A binder for this site on the DUF2384 domain-containing protein from Pseudomonadota had to cover helical surface rich in leucine, valine and aromatic side chains while also accommodating the charged and polar groups around it. Burying nonpolar surface is generally favorable, but burying a polar group without giving it a partner carries a cost.

The target sequence: MLLMMQFDELGYLRSRVEARCASLGIGEERTDAMLDAGFGTSAKATETRLRIVDEMLMLVTDVFGVGRGADWLRHHGETFGGATPLDLATGGLSGVRRVRDHLRILHDVLAD

The starting binder, a 112-residue nanobody (VHH): EVQLVESGGGLVQAGGSLRLSCVASGINFDFLFAAWYRQPPGNERDWVATIRRDRLDYADSVKGRFTVSRDNAKNTLYLQMNSLEPEDTATYYCWDLLWEIWGQGTLVTVSS

Co-folded model of the target and the binder:
């Protein structure tokens, strides 16, 4: 029984994403939109999106901390053409990737 | 909308001192990666100094004379300028990497 259980990595990742979203003031509807891969989407595509969202949220916290990260996610900046990072992240996979990629750049610049 | 506003510029005699302020409005700032630039009349914008977390970097031309500091409780970045020289005459701009915003500039004129 317990000895045969596999570690459910995707379930763990989803729980972590939901917890971080809550701490950033992101409601369940927007969290689900961020993770929703749509009807007919493969399990692989769903996993890919979850991992990108997980990384994005980790980077928000690493770069800004929780409080300022919440503010940054709602900031209308030039990088995203006046859209907020949160709006992009909830609009689809390409938006989440753009936000994650930008955060990687910020993280790398600050790590120097 | 988030904005940076510089102030404290003016006319000062060579050898004098001046402190510039850069105040963020709209949200709480942390100035985790911020910089001062200056644009001498008729010239390109030159880097002056950077604050990146706890690291301070200065252009060779200002080392030992200029000091960057911040007061996050006041959402303010400072540039303390001592031993001013006529070649320090410029419009001074603050810039923040994380929020991708420039100030409008404050003019410093150093007379002989």
């Amino acid at each position: 029984m317990l000895l045969m259980m596999q570690f459910d990595e995707l379930g763990y990742l989803r729980s972590r994403v939901e917890a971080r979203c809550a701490s950033l003031g992101i409601g369940e509807e927007r969290t689900d939109a961020m993770l929703d891969a749509g009807f007919g989407t493969s399990a692989k595509a769903t996993e890919t999106r979850l991992r990108i969202v997980d990384e994005m949220l980790m980077l928000v916290t690493d770069v800004f901390g929780v409080g300022r990260g919440a503010d940054w996610l709602r900031h209308h900046g030039e990088t995203f053409g006046g859209a907020t990072p949160l709006d992009l992240a909830t609009g689809g996979l390409s938006g989440v990737r753009r936000v994650r990629d930008h955060l990687r750049i910020l993280h790398d610049v600050l790590a120097d | 909308e988030v904005q940076l506003v510089e102030s404290g510029g003016g006319l000062v005699q060579a050898g004098g001192s001046l402190r510039l302020s850069c105040v963020a409005s709209g949200i709480n700032f942390d100035f985790l990666f911020a910089a001062w630039y200056r644009q001498p009349p008729g010239n390109e914008r030159d880097w002056v100094a950077t604050i990146r977390r706890d690291r301070l970097d200065y252009a060779d031309s200002v080392k030992g004379r200029f000091t960057v500091s911040r007061d996050n409780a006041k959402n303010t970045l400072y540039l303390q300028m001592n031993s001013l020289e006529p070649e320090d005459t410029a419009t001074y701009y603050c810039w923040d990497l994380l929020w991708e915003i420039w100030g409008q500039g404050t003019l410093v004129t150093v007379s002989s």

Residues are numbered sequentially along each chain, without an antibody numbering scheme. All structures and outcomes here came from computation, and no affinity was measured. Each mutant was built on, and compared with, the best design up to that point, called the template.

At the start, the binder's CDR3 set L97, L98 and W99 against a target surface that included V63, F64, W72, L106, V109 and L110, while its E100 hydrogen-bonded to target T79. Binder D30 and F33 in CDR1 and R53 in CDR2 made further contacts.

The first mutant was F33Y, in CDR1. Its predicted affinity was neither raised nor lowered, and the template stayed as it was. Both rings lay against target V109 and L110, and the added hydroxyl found no hydrogen-bond partner on the target.

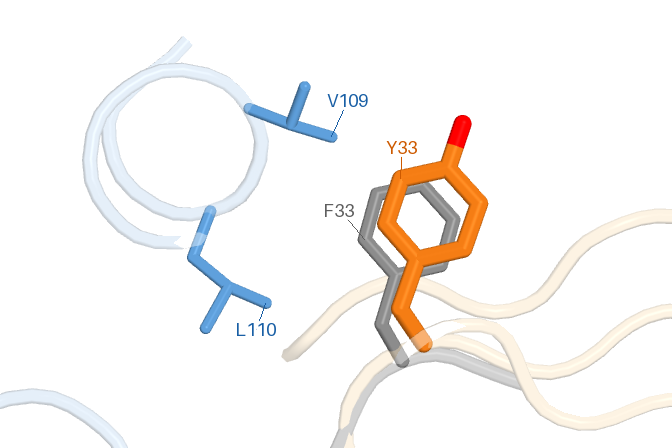
F33Y beside target V109 and L110, with the old side chain in gray, the new one in orange and target residues in blue. In every panel, a dashed line is a polar contact in that particular model; only those that persist from model to model count as bonds in the text.

The effect of F29I, also in CDR1, on predicted binding was favorable, and the swap was kept. Isoleucine only grazed target R68, as phenylalanine had, but the neighboring binder N28 gained a backbone hydrogen bond to that arginine. The smaller, branched side chain may have helped indirectly by letting the loop settle.

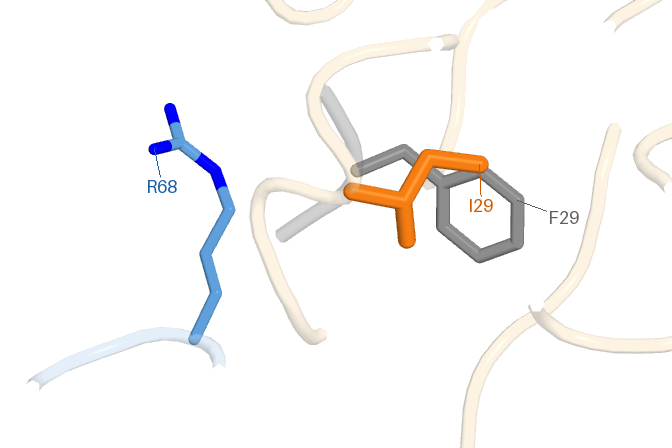
F29I with target R68.

Swapped into the template, L97Y in CDR3 greatly boosted predicted binding and was carried forward. Leucine had by then been only brushing target V109, and tyrosine made no consistent target contact. Elsewhere in the binder, R52 came to rest on target V109 and L32 left target L110. These small shifts did not explain so large a gain.

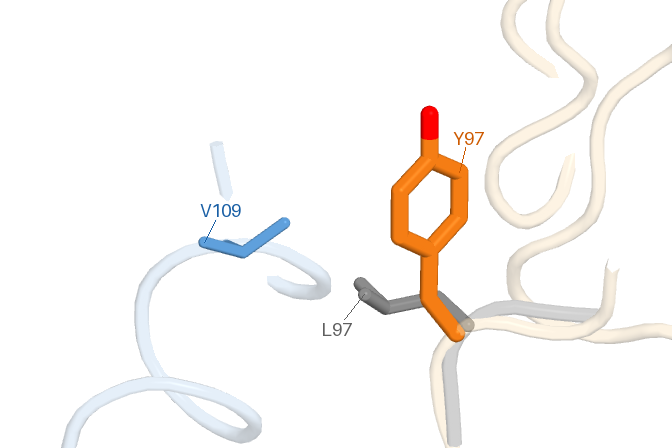
L97Y with target V109.

Once D30E/E100D was introduced, the modelled interaction weakened, and the pair was dropped. In CDR1, E30 preserved the salt bridge to target R68. In CDR3, the shorter D100 still hydrogen-bonded to target T79 but lost its packing there and its bond to the backbone of target E78. Binder N28 also lost a hydrogen bond to R68. Reduced reach at position 100 was a plausible cause, though neither swap was tested alone.

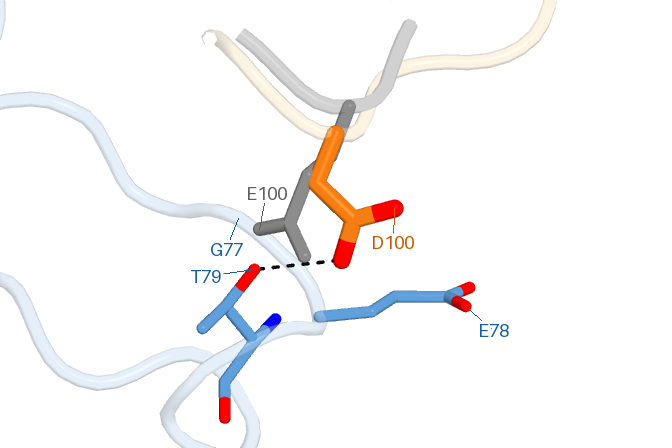
E100D with target G77, E78 and T79.

Next came F33K, which raised predicted affinity and joined the template. Lysine still packed against target V109 and added hydrogen bonds to the backbone of V109 and of D112, the target's last residue. Binder R52 also reached the D112 backbone, although binder N28 and R53 each lost a hydrogen bond. Lysine probably suited this helix end because its carbon chain could cover valine while its amine served exposed carbonyls.

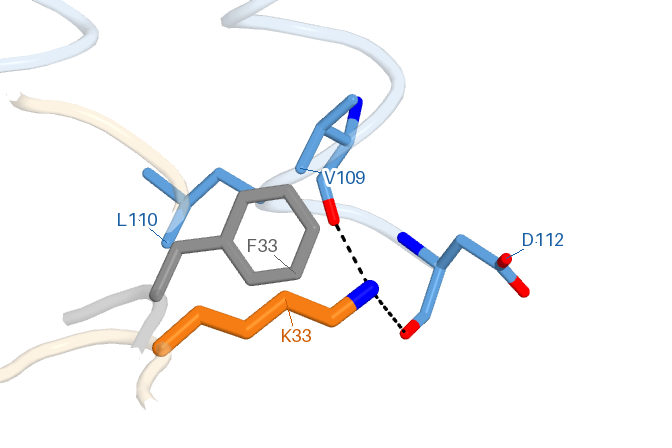
F33K with target V109, L110 and D112.

The effect of L32D in CDR1 on computed binding was neutral, and it was not adopted. Both residues made only glancing contact with target V63 and L110, which suggested that the position was too peripheral for the new charge to matter much.

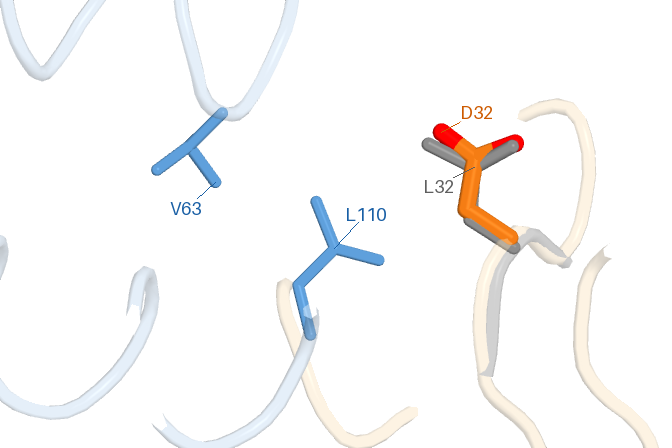
L32D with target V63 and L110.

Placed in the template, K33Y severely impaired predicted binding and was rejected. Tyrosine still leaned on target V109 but gave up both of lysine's hydrogen bonds to the target backbone. Binder Y97 and L98 also lost some nonpolar contacts. With phenylalanine and tyrosine both outdone by lysine, the flexible, charged donor appeared to be what counted here.

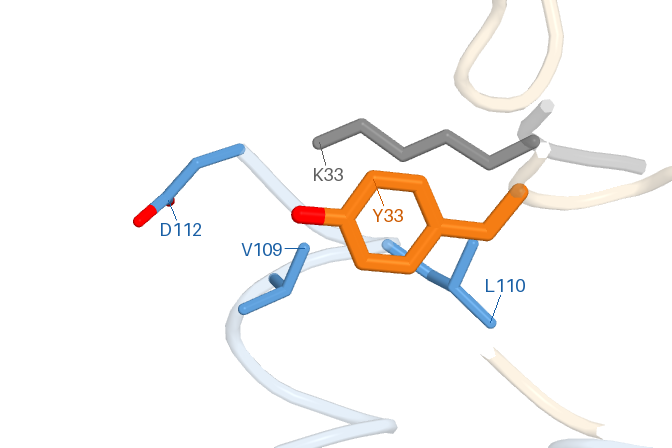
K33Y with target V109, L110 and D112.

With R52Y in CDR2, the modelled interaction weakened, so arginine stayed. It had hydrogen-bonded to the backbone of target D112, whereas tyrosine packed on target L110 and bonded to that residue's backbone. The new contacts were apparently a poor exchange for a positive charge near the target's acidic C-terminus.

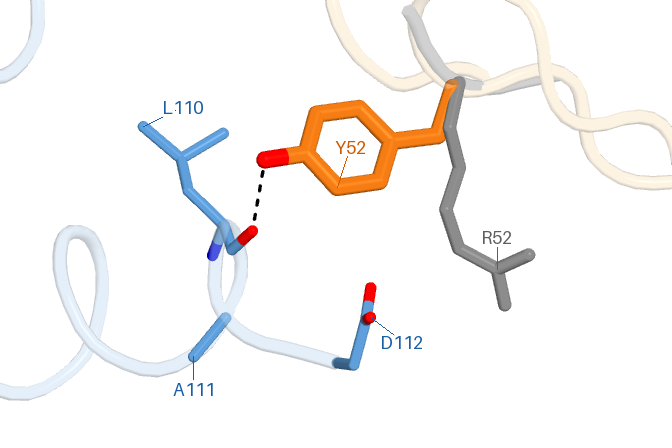
R52Y with target L110, A111 and D112.

The CDR1 double mutant D30G/L32D raised predicted affinity and became the template. Glycine surrendered the salt bridge to target R68, and D32 touched target V63, R68 and L110 only lightly. However, binder N28 regained its hydrogen bond to R68, and framework V2 settled against target H75. Since L32D alone had been neutral, the gain pointed to glycine, by itself or together with D32, perhaps through added freedom in the loop.

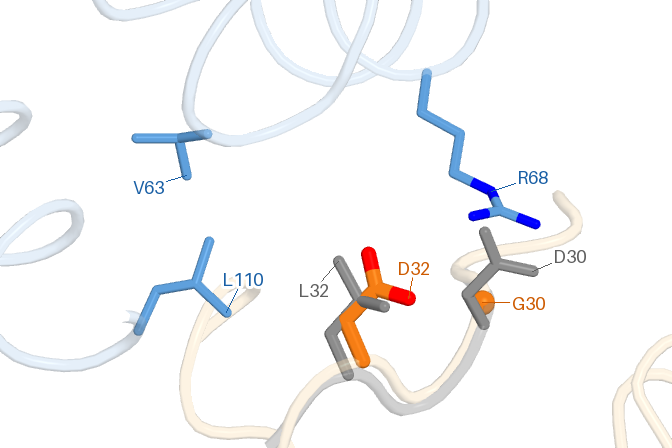
D30G/L32D with target V63, R68 and L110.

The effect of L98F in CDR3 on predicted binding was strongly detrimental, and leucine was retained. Phenylalanine kept the contacts with target V63, F64 and L110 and extended to L106 and V109, while binder V2 came off target H75. The ring may have been too bulky for this hydrophobic spot, touching more residues at the expense of the overall fit.

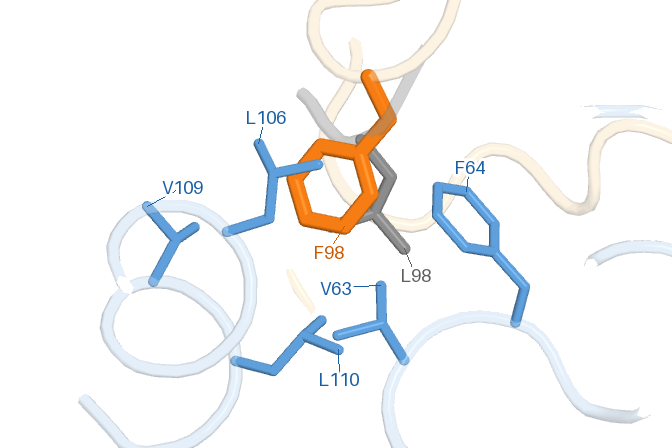
L98F with target V63, F64, L106, V109 and L110.

Swapping I101L into CDR3 did not appreciably alter computed binding, and the template was unchanged. Either isomer merely skimmed target H75, so the position of the branch probably meant little to the interface.

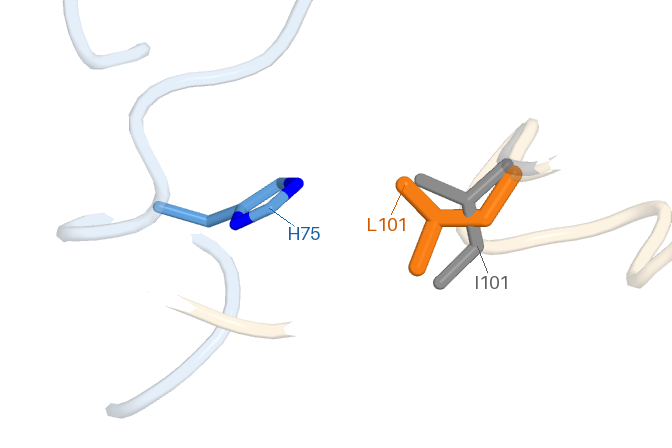
I101L with target H75.

Once Y97F/E100L was introduced into CDR3, the modelled interaction weakened sharply, and the mutant was discarded. F97 packed against target V109, as Y97 had come to do. E100 had been hydrogen-bonding to target T79 and H102 and packing on H102 and L106, whereas leucine could form neither bond and made only faint contact. That loss was the likelier cause, but a role for the missing tyrosine hydroxyl could not be excluded.

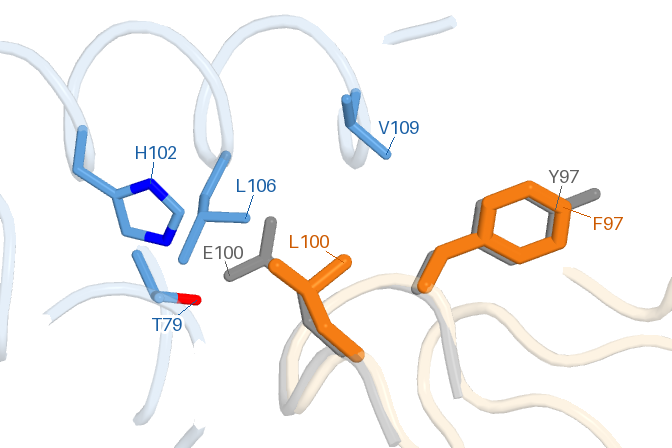
Y97F/E100L with target T79, H102, L106 and V109.

For W99Y in CDR3, predicted affinity was lowered, and tryptophan remained. The indole had spanned target F64, D71, W72 and H75, and tyrosine reached all but D71. A single ring seemed too small to cover this broad, largely aromatic patch.

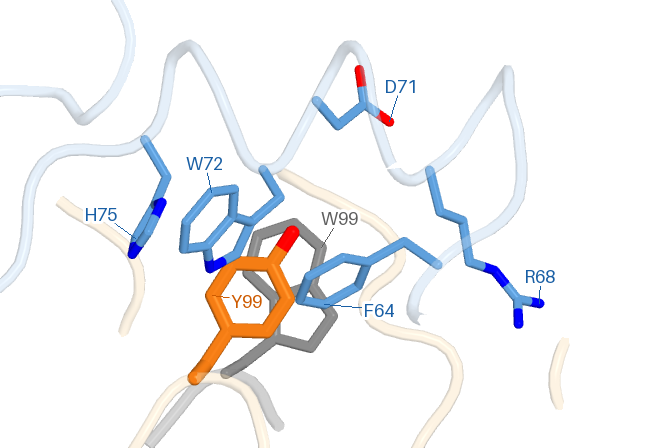
W99Y with target F64, R68, D71, W72 and H75.

The effect of I29Y on computed binding was detrimental, so it was not kept. Tyrosine packed on target R68, and binder E1 gained hydrogen bonds to target H75 and H76. In exchange, binder N28 lost both its bonds to R68 and binder V2 left H75. The ring appeared to push CDR1 out of a more useful arrangement.

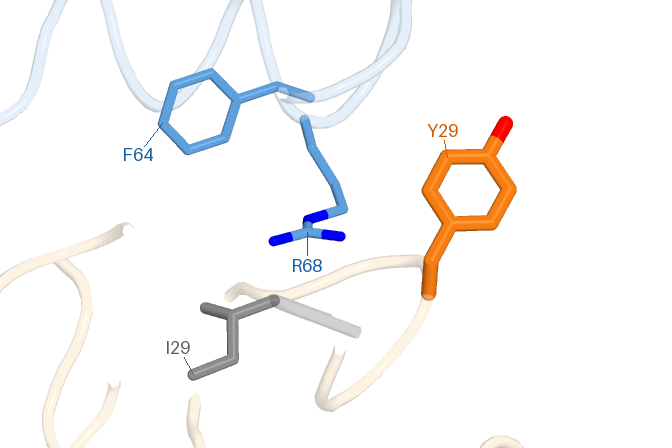
I29Y with target F64 and R68, showing the old binder laid onto the new pose.

Put into the template, G30Y impaired predicted binding and was set aside. Tyrosine lay against target R68, which glycine had hardly touched, but binder N28 lost a hydrogen bond to it. A side chain here may have crowded the arginine or restricted the loop.

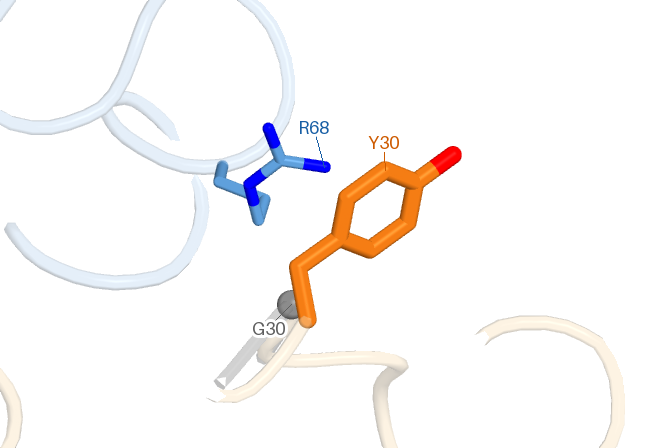
G30Y with target R68.

Once R52F was in place, the modelled interaction weakened, and the template again kept arginine. Phenylalanine traded the hydrogen bond to the target D112 backbone for packing on target L110, and binder Y97 lost touch with target V109. As with tyrosine, a ring seemed unable to replace the long, cationic side chain.

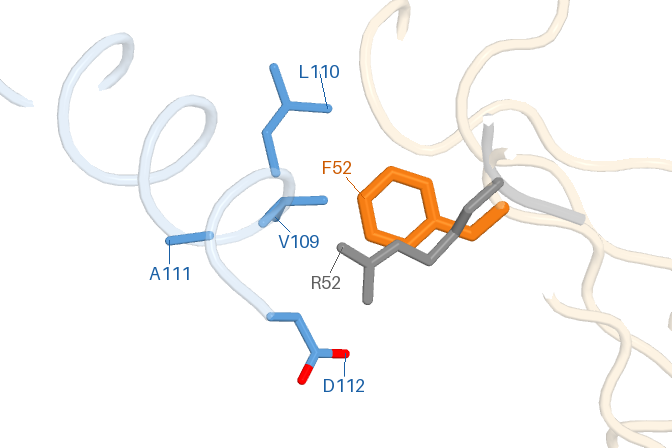
R52F with target V109, L110, A111 and D112.

The mutant K33Y/L98V had much lower predicted affinity and was rejected. Y33 lost the hydrogen bond to the target V109 backbone, and binder R52 lost its bond to target D112. The shorter V98 touched target F64 and L106 but no longer reached V63 or L110. K33Y alone had already been very costly on an earlier template, so valine's share could not be determined.

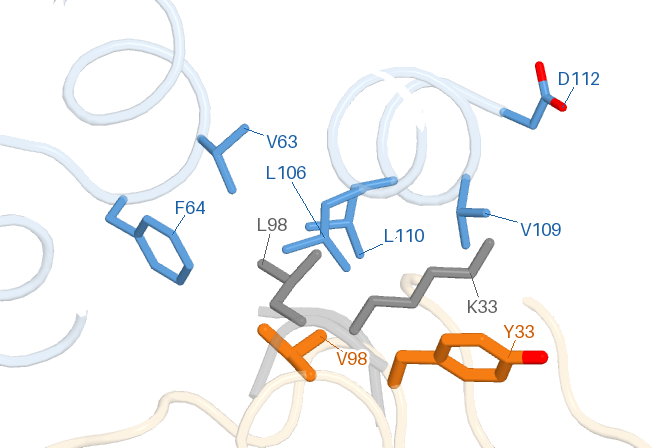
K33Y/L98V with target V63, F64, L106, V109, L110 and D112.

The effect of D32L/W99F on predicted binding was unfavorable, and neither swap was kept. L32 stayed at the margin of the interface, F99 lost contact with target D71 just as Y99 had, and binder N28 lost a hydrogen bond to target R68. The earlier single swaps made the smaller ring the likelier cause, although this pair could not establish it.

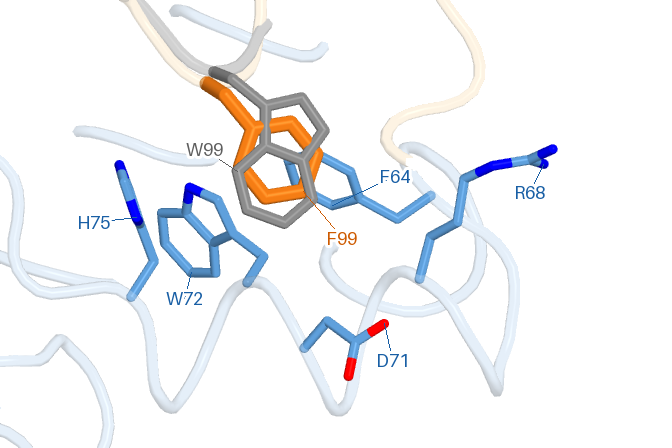
W99F with target F64, R68, D71, W72 and H75.

Swapped back into the template, I29F impaired computed binding, and isoleucine stayed. Neither residue did more than brush target R68, but with phenylalanine, binder N28 lost a hydrogen bond to R68 and binder V2 lost target H75. This echoed I29Y and supported an indirect role for position 29 in shaping CDR1.

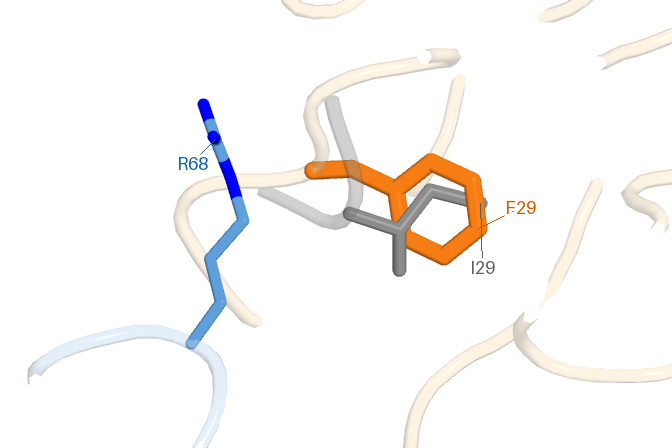
I29F with target R68.

The best design overall carried F29I/D30G/L32D/F33K/L97Y. It had a confidently modelled interface and was predicted to bind far better than the starting nanobody.

Its sequence: EVQLVESGGGLVQAGGSLRLSCVASGINIGFDKAAWYRQPPGNERDWVATIRRDRLDYADSVKGRFTVSRDNAKNTLYLQMNSLEPEDTATYYCWDYLWEIWGQGTLVTVSS

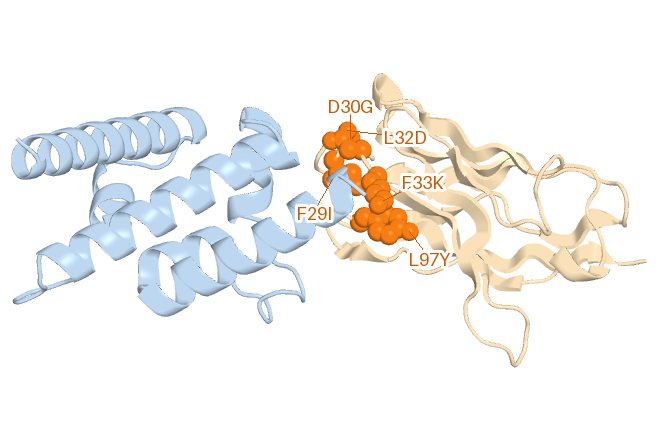
The whole final complex, with the target in pale blue, the binder in pale orange and the side chains that differ from the start as orange spheres.

The predictions favored a closely fitted CDR3 core with polar contacts around it. On the binder, that meant leucine at 98 against target V63, F64 and L110, and tryptophan at 99 across target F64, D71, W72 and H75. Glutamate at 100 was favored for its bonds to target T79 and H102, although its replacements were tested only in pairs. Tyrosine at 97, beside target V109, was strongly preferred to leucine for reasons the contacts left unclear.

At the target's C-terminal end, the models favored long, cationic donors, with binder K33 and R52 bonding to the backbone of V109 and D112. Near target R68 they favored a compact CDR1, with isoleucine at 29 and glycine at 30 (tested alongside D32), leaving binder N28 to make the hydrogen bonds. Binder positions 32 and 101 tolerated the single swaps tried.

The changes to avoid, by these predictions, were aromatic rings at binder positions 29, 30, 33, 52 and 98, a smaller ring at 99, and probably a shorter or nonpolar side chain at 100. Extra packing against the target did not by itself improve predicted binding.